User: The surface to be covered on 7,8-dihydroneopterin aldolase is a patch of helices, strands and loops, and the binder is a nanobody.

Target: MNKDIVALEGMEFYAFHGFYEEEREKGNHFVVDVALTTSFEKAAETDDLSGTVNYEELHALVKTEMEIPTKLLERVAGRIIEKCFKQFPTVSEVKVSVAKKNPPIDAPIAQSKITMIRTR

Starting nanobody: QVQLVESGGGLVQPGGSLRLSCAASGFTISDFGMTWVRQAPGKGPEWIADISSAGDIHRDDSTKGRFTISRDNAKNTLYLQMTSLKPEDTALYYCTAGRAEVSGEDPSKYYRGPGTQVTVSS

The two are predicted to dock like this:
Amino acid sequence: MNKDIVALEGMEFYAFHGFYEEEREKGNHFVVDVALTTSFEKAAETDDLSGTVNYEELHALVKTEMEIPTKLLERVAGRIIEKCFKQFPTVSEVKVSVAKKNPPIDAPIAQSKITMIRTR
Amino acid sequence: QVQLVESGGGLVQPGGSLRLSCAASGFTISDFGMTWVRQAPGKGPEWIADISSAGDIHRDDSTKGRFTISRDNAKNTLYLQMTSLKPEDTALYYCTAGRAEVSGEDPSKYYRGPGTQVTVSS
């Protein structure tokens, strides 16, 4: 069984997620990583884009979800996972990480980060 | 000048219907993720529904069968159709618009309207 991975890592956005309204209004820097488990067997044999995941489509999917402000990063990550499964039928597992830089915590913390993994 | 202006609120009896409008000026709503939010006295803001720039819709389960989000890009206006209204739906309803950008390109944007009051009472 093939467990090939296509990933976009380090996608940087300025977006408006946050628990507090002031936090959402000010915005923050986010870094998103997405890894998709699939099979490249057809693409490796045919040199055909239909046999793999289109990176531009994946980035557009992530950007679209990052545009909708949410209170919890888990919500945006969950929506990204849902759309990945819907848009890429060959994908069997999605791993999404969303990191918020400089979280609103009174301590020297570089980022807060959630990671969600789902299989089907 | 960038604005979001809600309208269509008011006093309505239980079981009634209202359509809220959120008119945008100074930007094109089809480029934004748009959200309806409500806030009742003594409660925090409650998300109701959103529509992505790609047209994907998400709705809160508790109002899913009664409230419908839509947009008219030609009129640059977001809508919330509300039916079977209950006293619990009494709140200030406002819209938001968000656009996230890749760092170093266009600046990301977030806008919020002042809201329109919906009061459901006998």

What is that surface like?

Reply: The target's helices carry charged residues such as E21, E65, R75 and R79, while its strands and loops offer aromatic and aliphatic ones such as F13, Y14, F16 and I68. Numbering runs sequentially along each chain, not by an antibody scheme. Every structure and change in binding described here is computed, not measured.

User: What do H58N in CDR2 and R99M in CDR3 do in the first trial?

Reply: Predicted binding is weaker. Neither the start nor this variant has a reliable position on the target, so contacts cannot explain why. The start remains the working design.

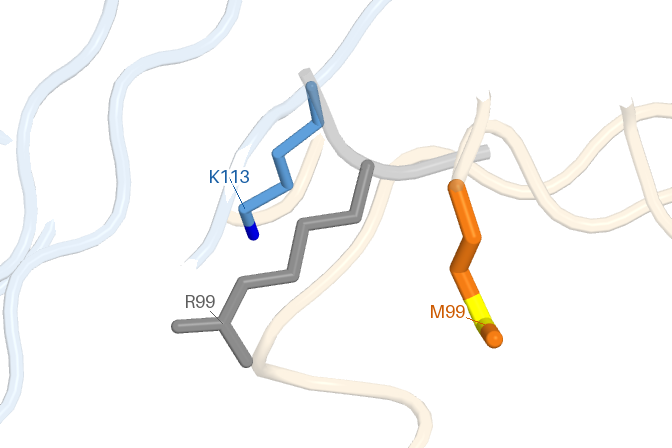
R99M near target K113, with the old binder laid onto the new pose; close-ups show the old side chain in gray, the new in orange and target residues in blue. The close-ups each come from a single predicted structure, whose polar contacts are dashed; only those that persist from model to model count as bonds in the text.

User: What about G33D in CDR1 with S103H in CDR3?

Reply: This pair is predicted to bind worse than the start. Its placement is also uncertain, leaving no structural explanation.

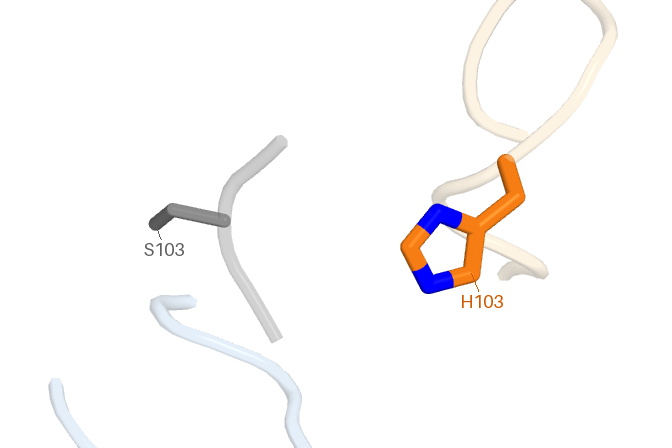
S103H, with the old binder laid onto the new pose and no target residue near enough to draw.

User: And S53A in CDR2 with E101G in CDR3?

Reply: Predicted binding is again weaker. Both mutations remove polar groups, but without a dependable pose their partners, if any, are unknown.

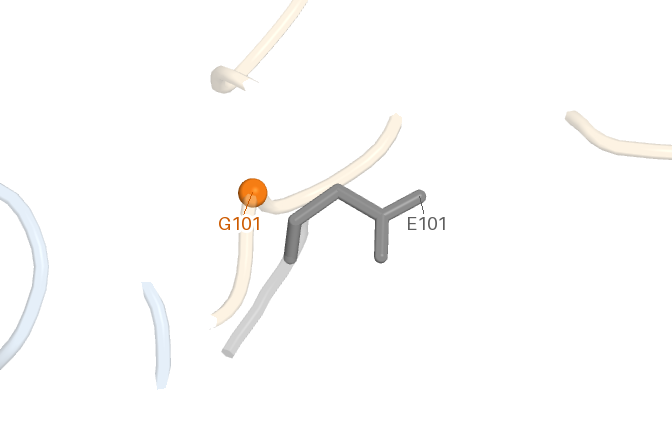
E101G, with the old binder laid onto the new pose and no target residue within drawing range.

User: How does G33N fare with Y110D in CDR3?

Reply: It is predicted to bind worse, so the start stays. The binder trades an aromatic ring for an acid, but there is still no trustworthy interface to interpret.

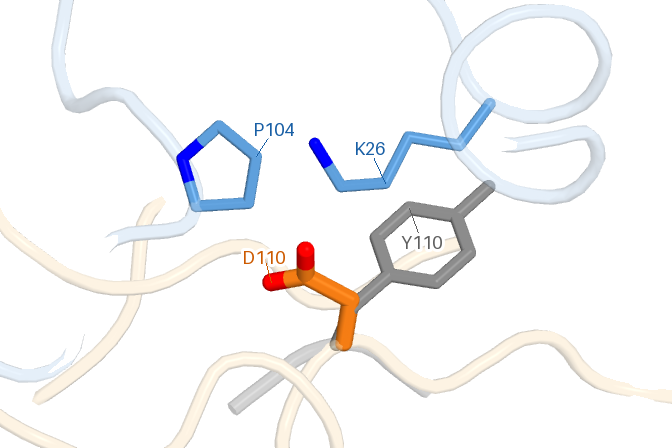
Y110D near target K26 and P104, with the old binder laid onto the new pose.

User: What does S103V do alone?

Reply: Predicted binding is stronger, and this becomes the working design. The serine version has no settled pose, whereas V103 lies against target E12, F13 and H29 and forms a backbone-to-backbone hydrogen bond with E12. Valine favors an extended backbone and adds a compact nonpolar surface, which probably suits pairing with this target strand.

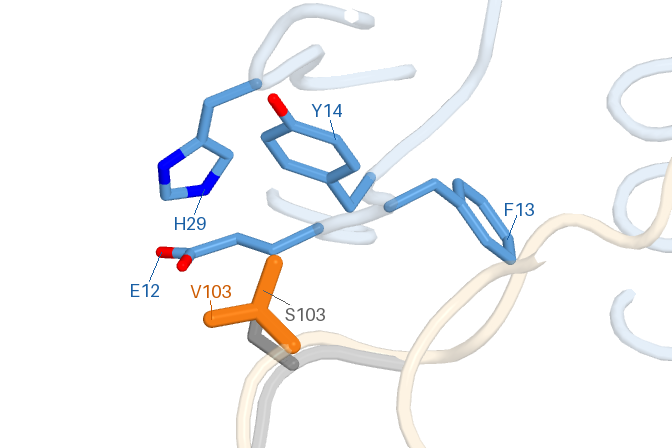
S103V beside target E12, F13, Y14 and H29.

User: What happens with S52Y in CDR2 and V103W?

Reply: The variant is predicted to bind far worse. In the working design, S52 only grazes target T64 and I68 while V103 fits along the strand; with both enlarged, the pose becomes uncertain. Crowding is plausible, though either mutation could be responsible.

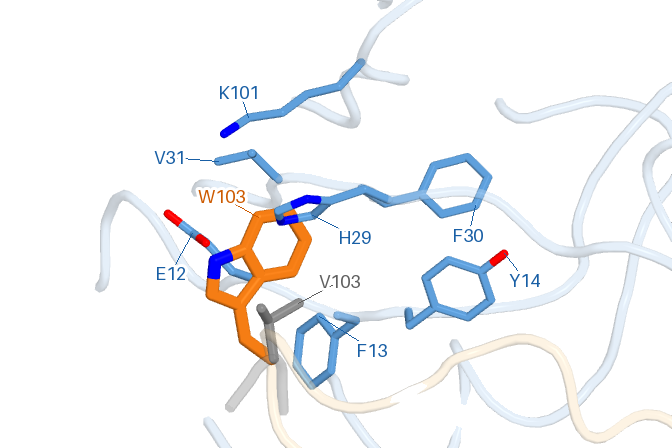
V103W laid onto the earlier design's pose, near target E12, F13, Y14 and H29.

User: And T35F in CDR1 with V103Q?

Reply: Predicted binding is far weaker, so V103 stays. Binder T35 just brushes target I68 beforehand, and the variant has no reliable placement. Glutamine may suit the strand less well than valine, or phenylalanine may lack room; this trial cannot separate the two.

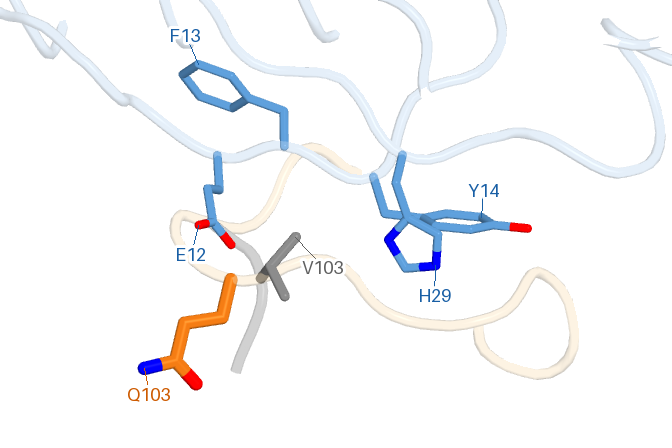
V103Q beside target E12, F13, Y14 and H29.

User: What about H58Y with S108G in CDR3?

Reply: This is predicted to bind far better, and both mutations join the working design. H58 rests against target R79; Y58 keeps that contact, reaches target I68 and E65, and hydrogen-bonds to E65. Meanwhile, G108 gives up serine's packing against target Y14 and F16 and its hydrogen bond to the Y14 backbone, only skimming F16.

Elsewhere, binder T35 now meets target P69, and framework W47 touches target T70 and hydrogen-bonds to the P69 backbone, while binder R112 loses its salt bridge to target E25. The interface seems to resettle, and neither mutation can take sole credit.

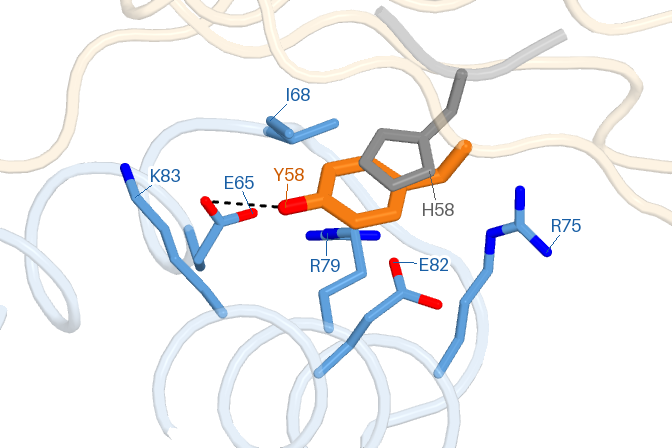
H58Y among target E65, I68, R75, R79, E82 and K83.

User: How does Y58V do with D106G in CDR3?

Reply: Predicted binding is stronger, and both are carried forward. V58 loses tyrosine's contacts with target E65 and I68 and sits against R79 and E82, so the E65 hydrogen bond appears dispensable. Binder position 106 has no lasting target contact as either residue.

Binder S52 also leaves target I68, and binder R112 is no longer close to the like-charged target R24 in this model. Less repulsion or a more flexible CDR3 might help, but the cause is unresolved.

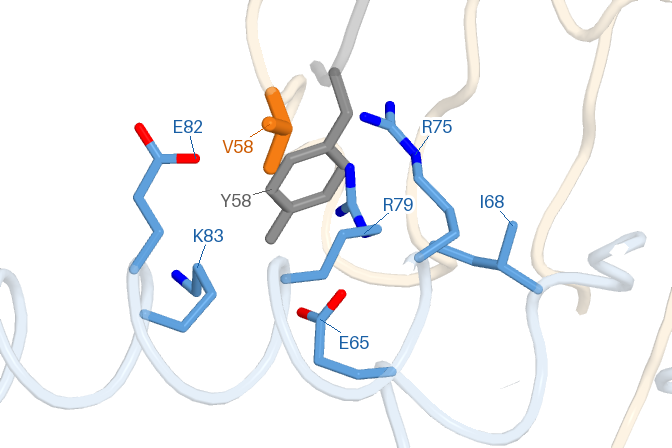
Y58V among target E65, I68, R75, R79, E82 and K83.

User: What does E101F do?

Reply: It makes predicted binding far weaker, so E101 stays. Both residues form the same backbone-to-backbone hydrogen bond with target Y14, and binder S52 even regains contact with target I68. The contacts do not explain the drop.

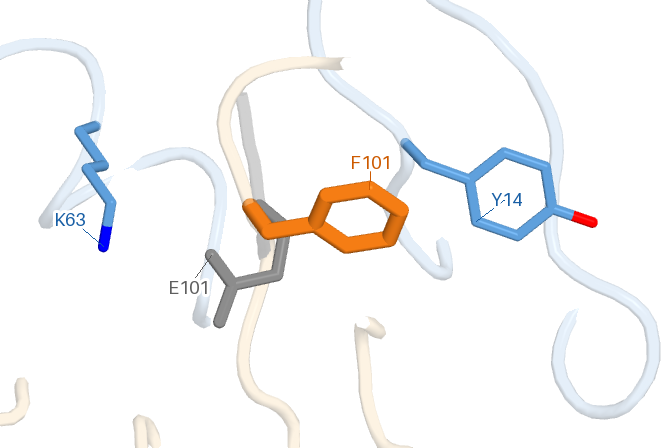
E101F near target Y14 and K63.

User: And V58E with A100H in CDR3?

Reply: The pair is predicted to bind far worse and is dropped. Beforehand, V58 touches target R79 and E82, while A100 nestles against target A15, M66 and E67, its backbone hydrogen-bonded to K63. Afterwards, no pose is dependable. Histidine may be too large for that niche, and glutamate may be repelled by target E82.

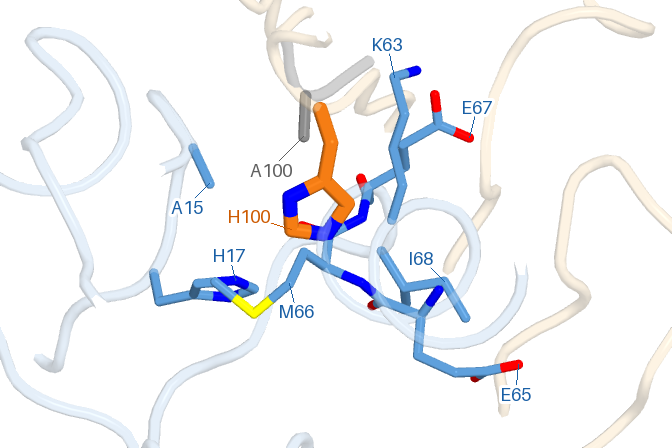
A100H laid onto the earlier design's pose, near target A15, K63, M66 and E67.

User: What about G98T and P107M, both in CDR3?

Reply: Predicted binding is far weaker, and neither is kept. G98 hardly reaches target E67 and P69, whereas T98 presses on F16 and P69 and hydrogen-bonds to the E67 backbone. M107 lies against target Y14, where proline only skims Y14 and F16. Binder R112 also regains its salt bridge to target E25.

However, binder D50 loses its salt bridges to target R75 and R79, and the backbone of framework P45 loses its hydrogen bond to target K71. The local gains may shift the binder away from more valuable interactions.

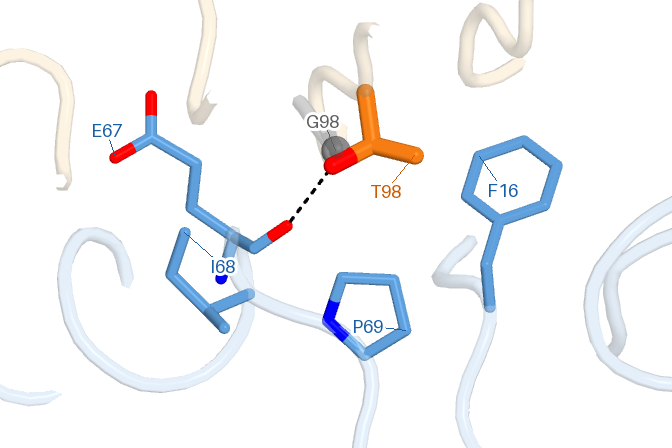
G98T beside target F16, E67, I68 and P69.

User: How does A100Q fare alone?

Reply: It is predicted to bind far worse, so A100 stays. Alanine's fit against target A15, M66 and E67 gives way to an uncertain pose. This trial isolates the position and suggests there is little room, consistent with the histidine variant.

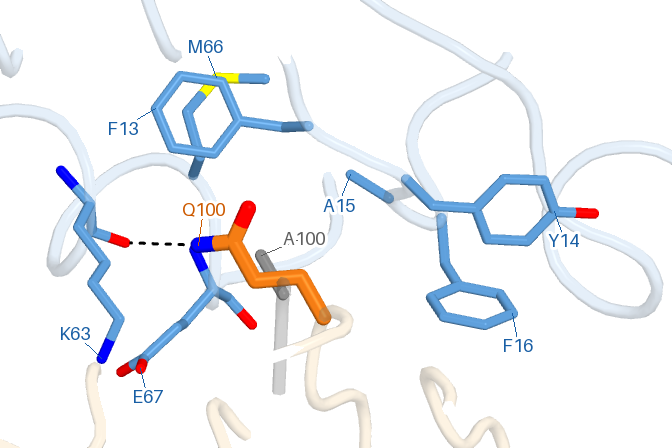
A100Q among target residues including A15, K63, M66 and E67.

User: And P107K alone?

Reply: Predicted binding is stronger, and K107 enters the working design. It replaces proline's glancing contacts with packing against target Y14, plausibly through lysine's long hydrocarbon stem; no salt bridge appears. Methionine reaches Y14 too, which casts suspicion on G98T in the earlier pair without proving it responsible.

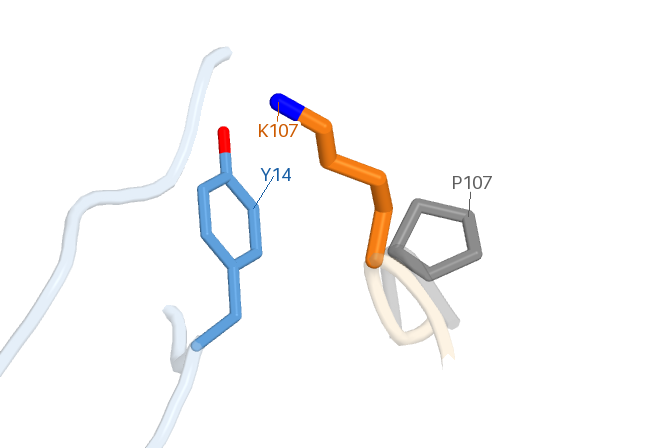
P107K beside target Y14.

User: What does D56R in CDR2 do?

Reply: The variant is predicted to bind far worse, so D56 stays. Although near the target's acidic E65, D56 forms a salt bridge with target K83, and its backbone hydrogen-bonds to target R79. Arginine gains a salt bridge to E65 and still touches K83, but loses both earlier bonds and brings positive charge near R79. The target's basic residues apparently matter more here.

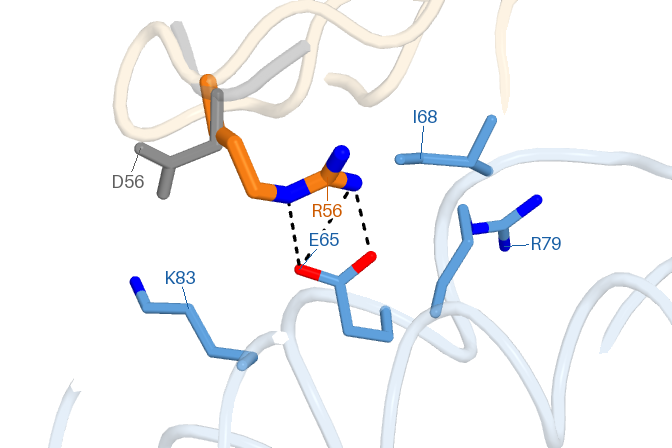
D56R among target E65, I68, R79 and K83.

User: Which design is best overall?

Reply: The one carrying H58V, S103V, D106G, P107K and S108G. It is predicted to bind far better than the start, with a confidently modelled interface.

Final nanobody: QVQLVESGGGLVQPGGSLRLSCAASGFTISDFGMTWVRQAPGKGPEWIADISSAGDIVRDDSTKGRFTISRDNAKNTLYLQMTSLKPEDTALYYCTAGRAEVVGEGKGKYYRGPGTQVTVSS

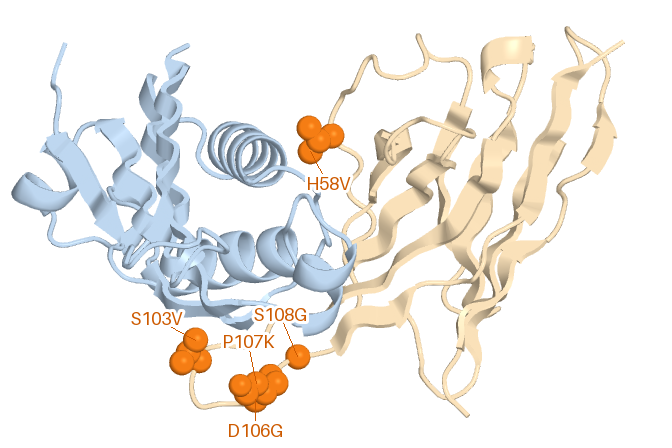
The final complex, with the target pale blue, the binder pale orange and side chains that differ from the start as orange spheres.

User: What does this target want from a binder?

Reply: The predictions favor a CDR3 that pairs with the target's strand, through the backbones of binder E101 and V103 against target Y14 and E12. They prefer compact, nonpolar valine at 103, small alanine at 100, glutamate over phenylalanine at 101, and lysine at 107 reaching target Y14. Binder Y110 extends the modelled interface across target F16 and P69 and hydrogen-bonds to E21.

Along the target's basic helix, they favor an acidic CDR2, with D50 facing target R75 and R79, D56 facing target K83, and V58 alongside. Binder V58, G106 and G108 are supported only by paired mutations.

The predictions argue against enlarging binder position 100, reversing the charge at 56, and adding local contacts at the expense of D50's salt bridges. Bulkier residues at 35, 52, 98 and 103 also look risky, though none is tested alone.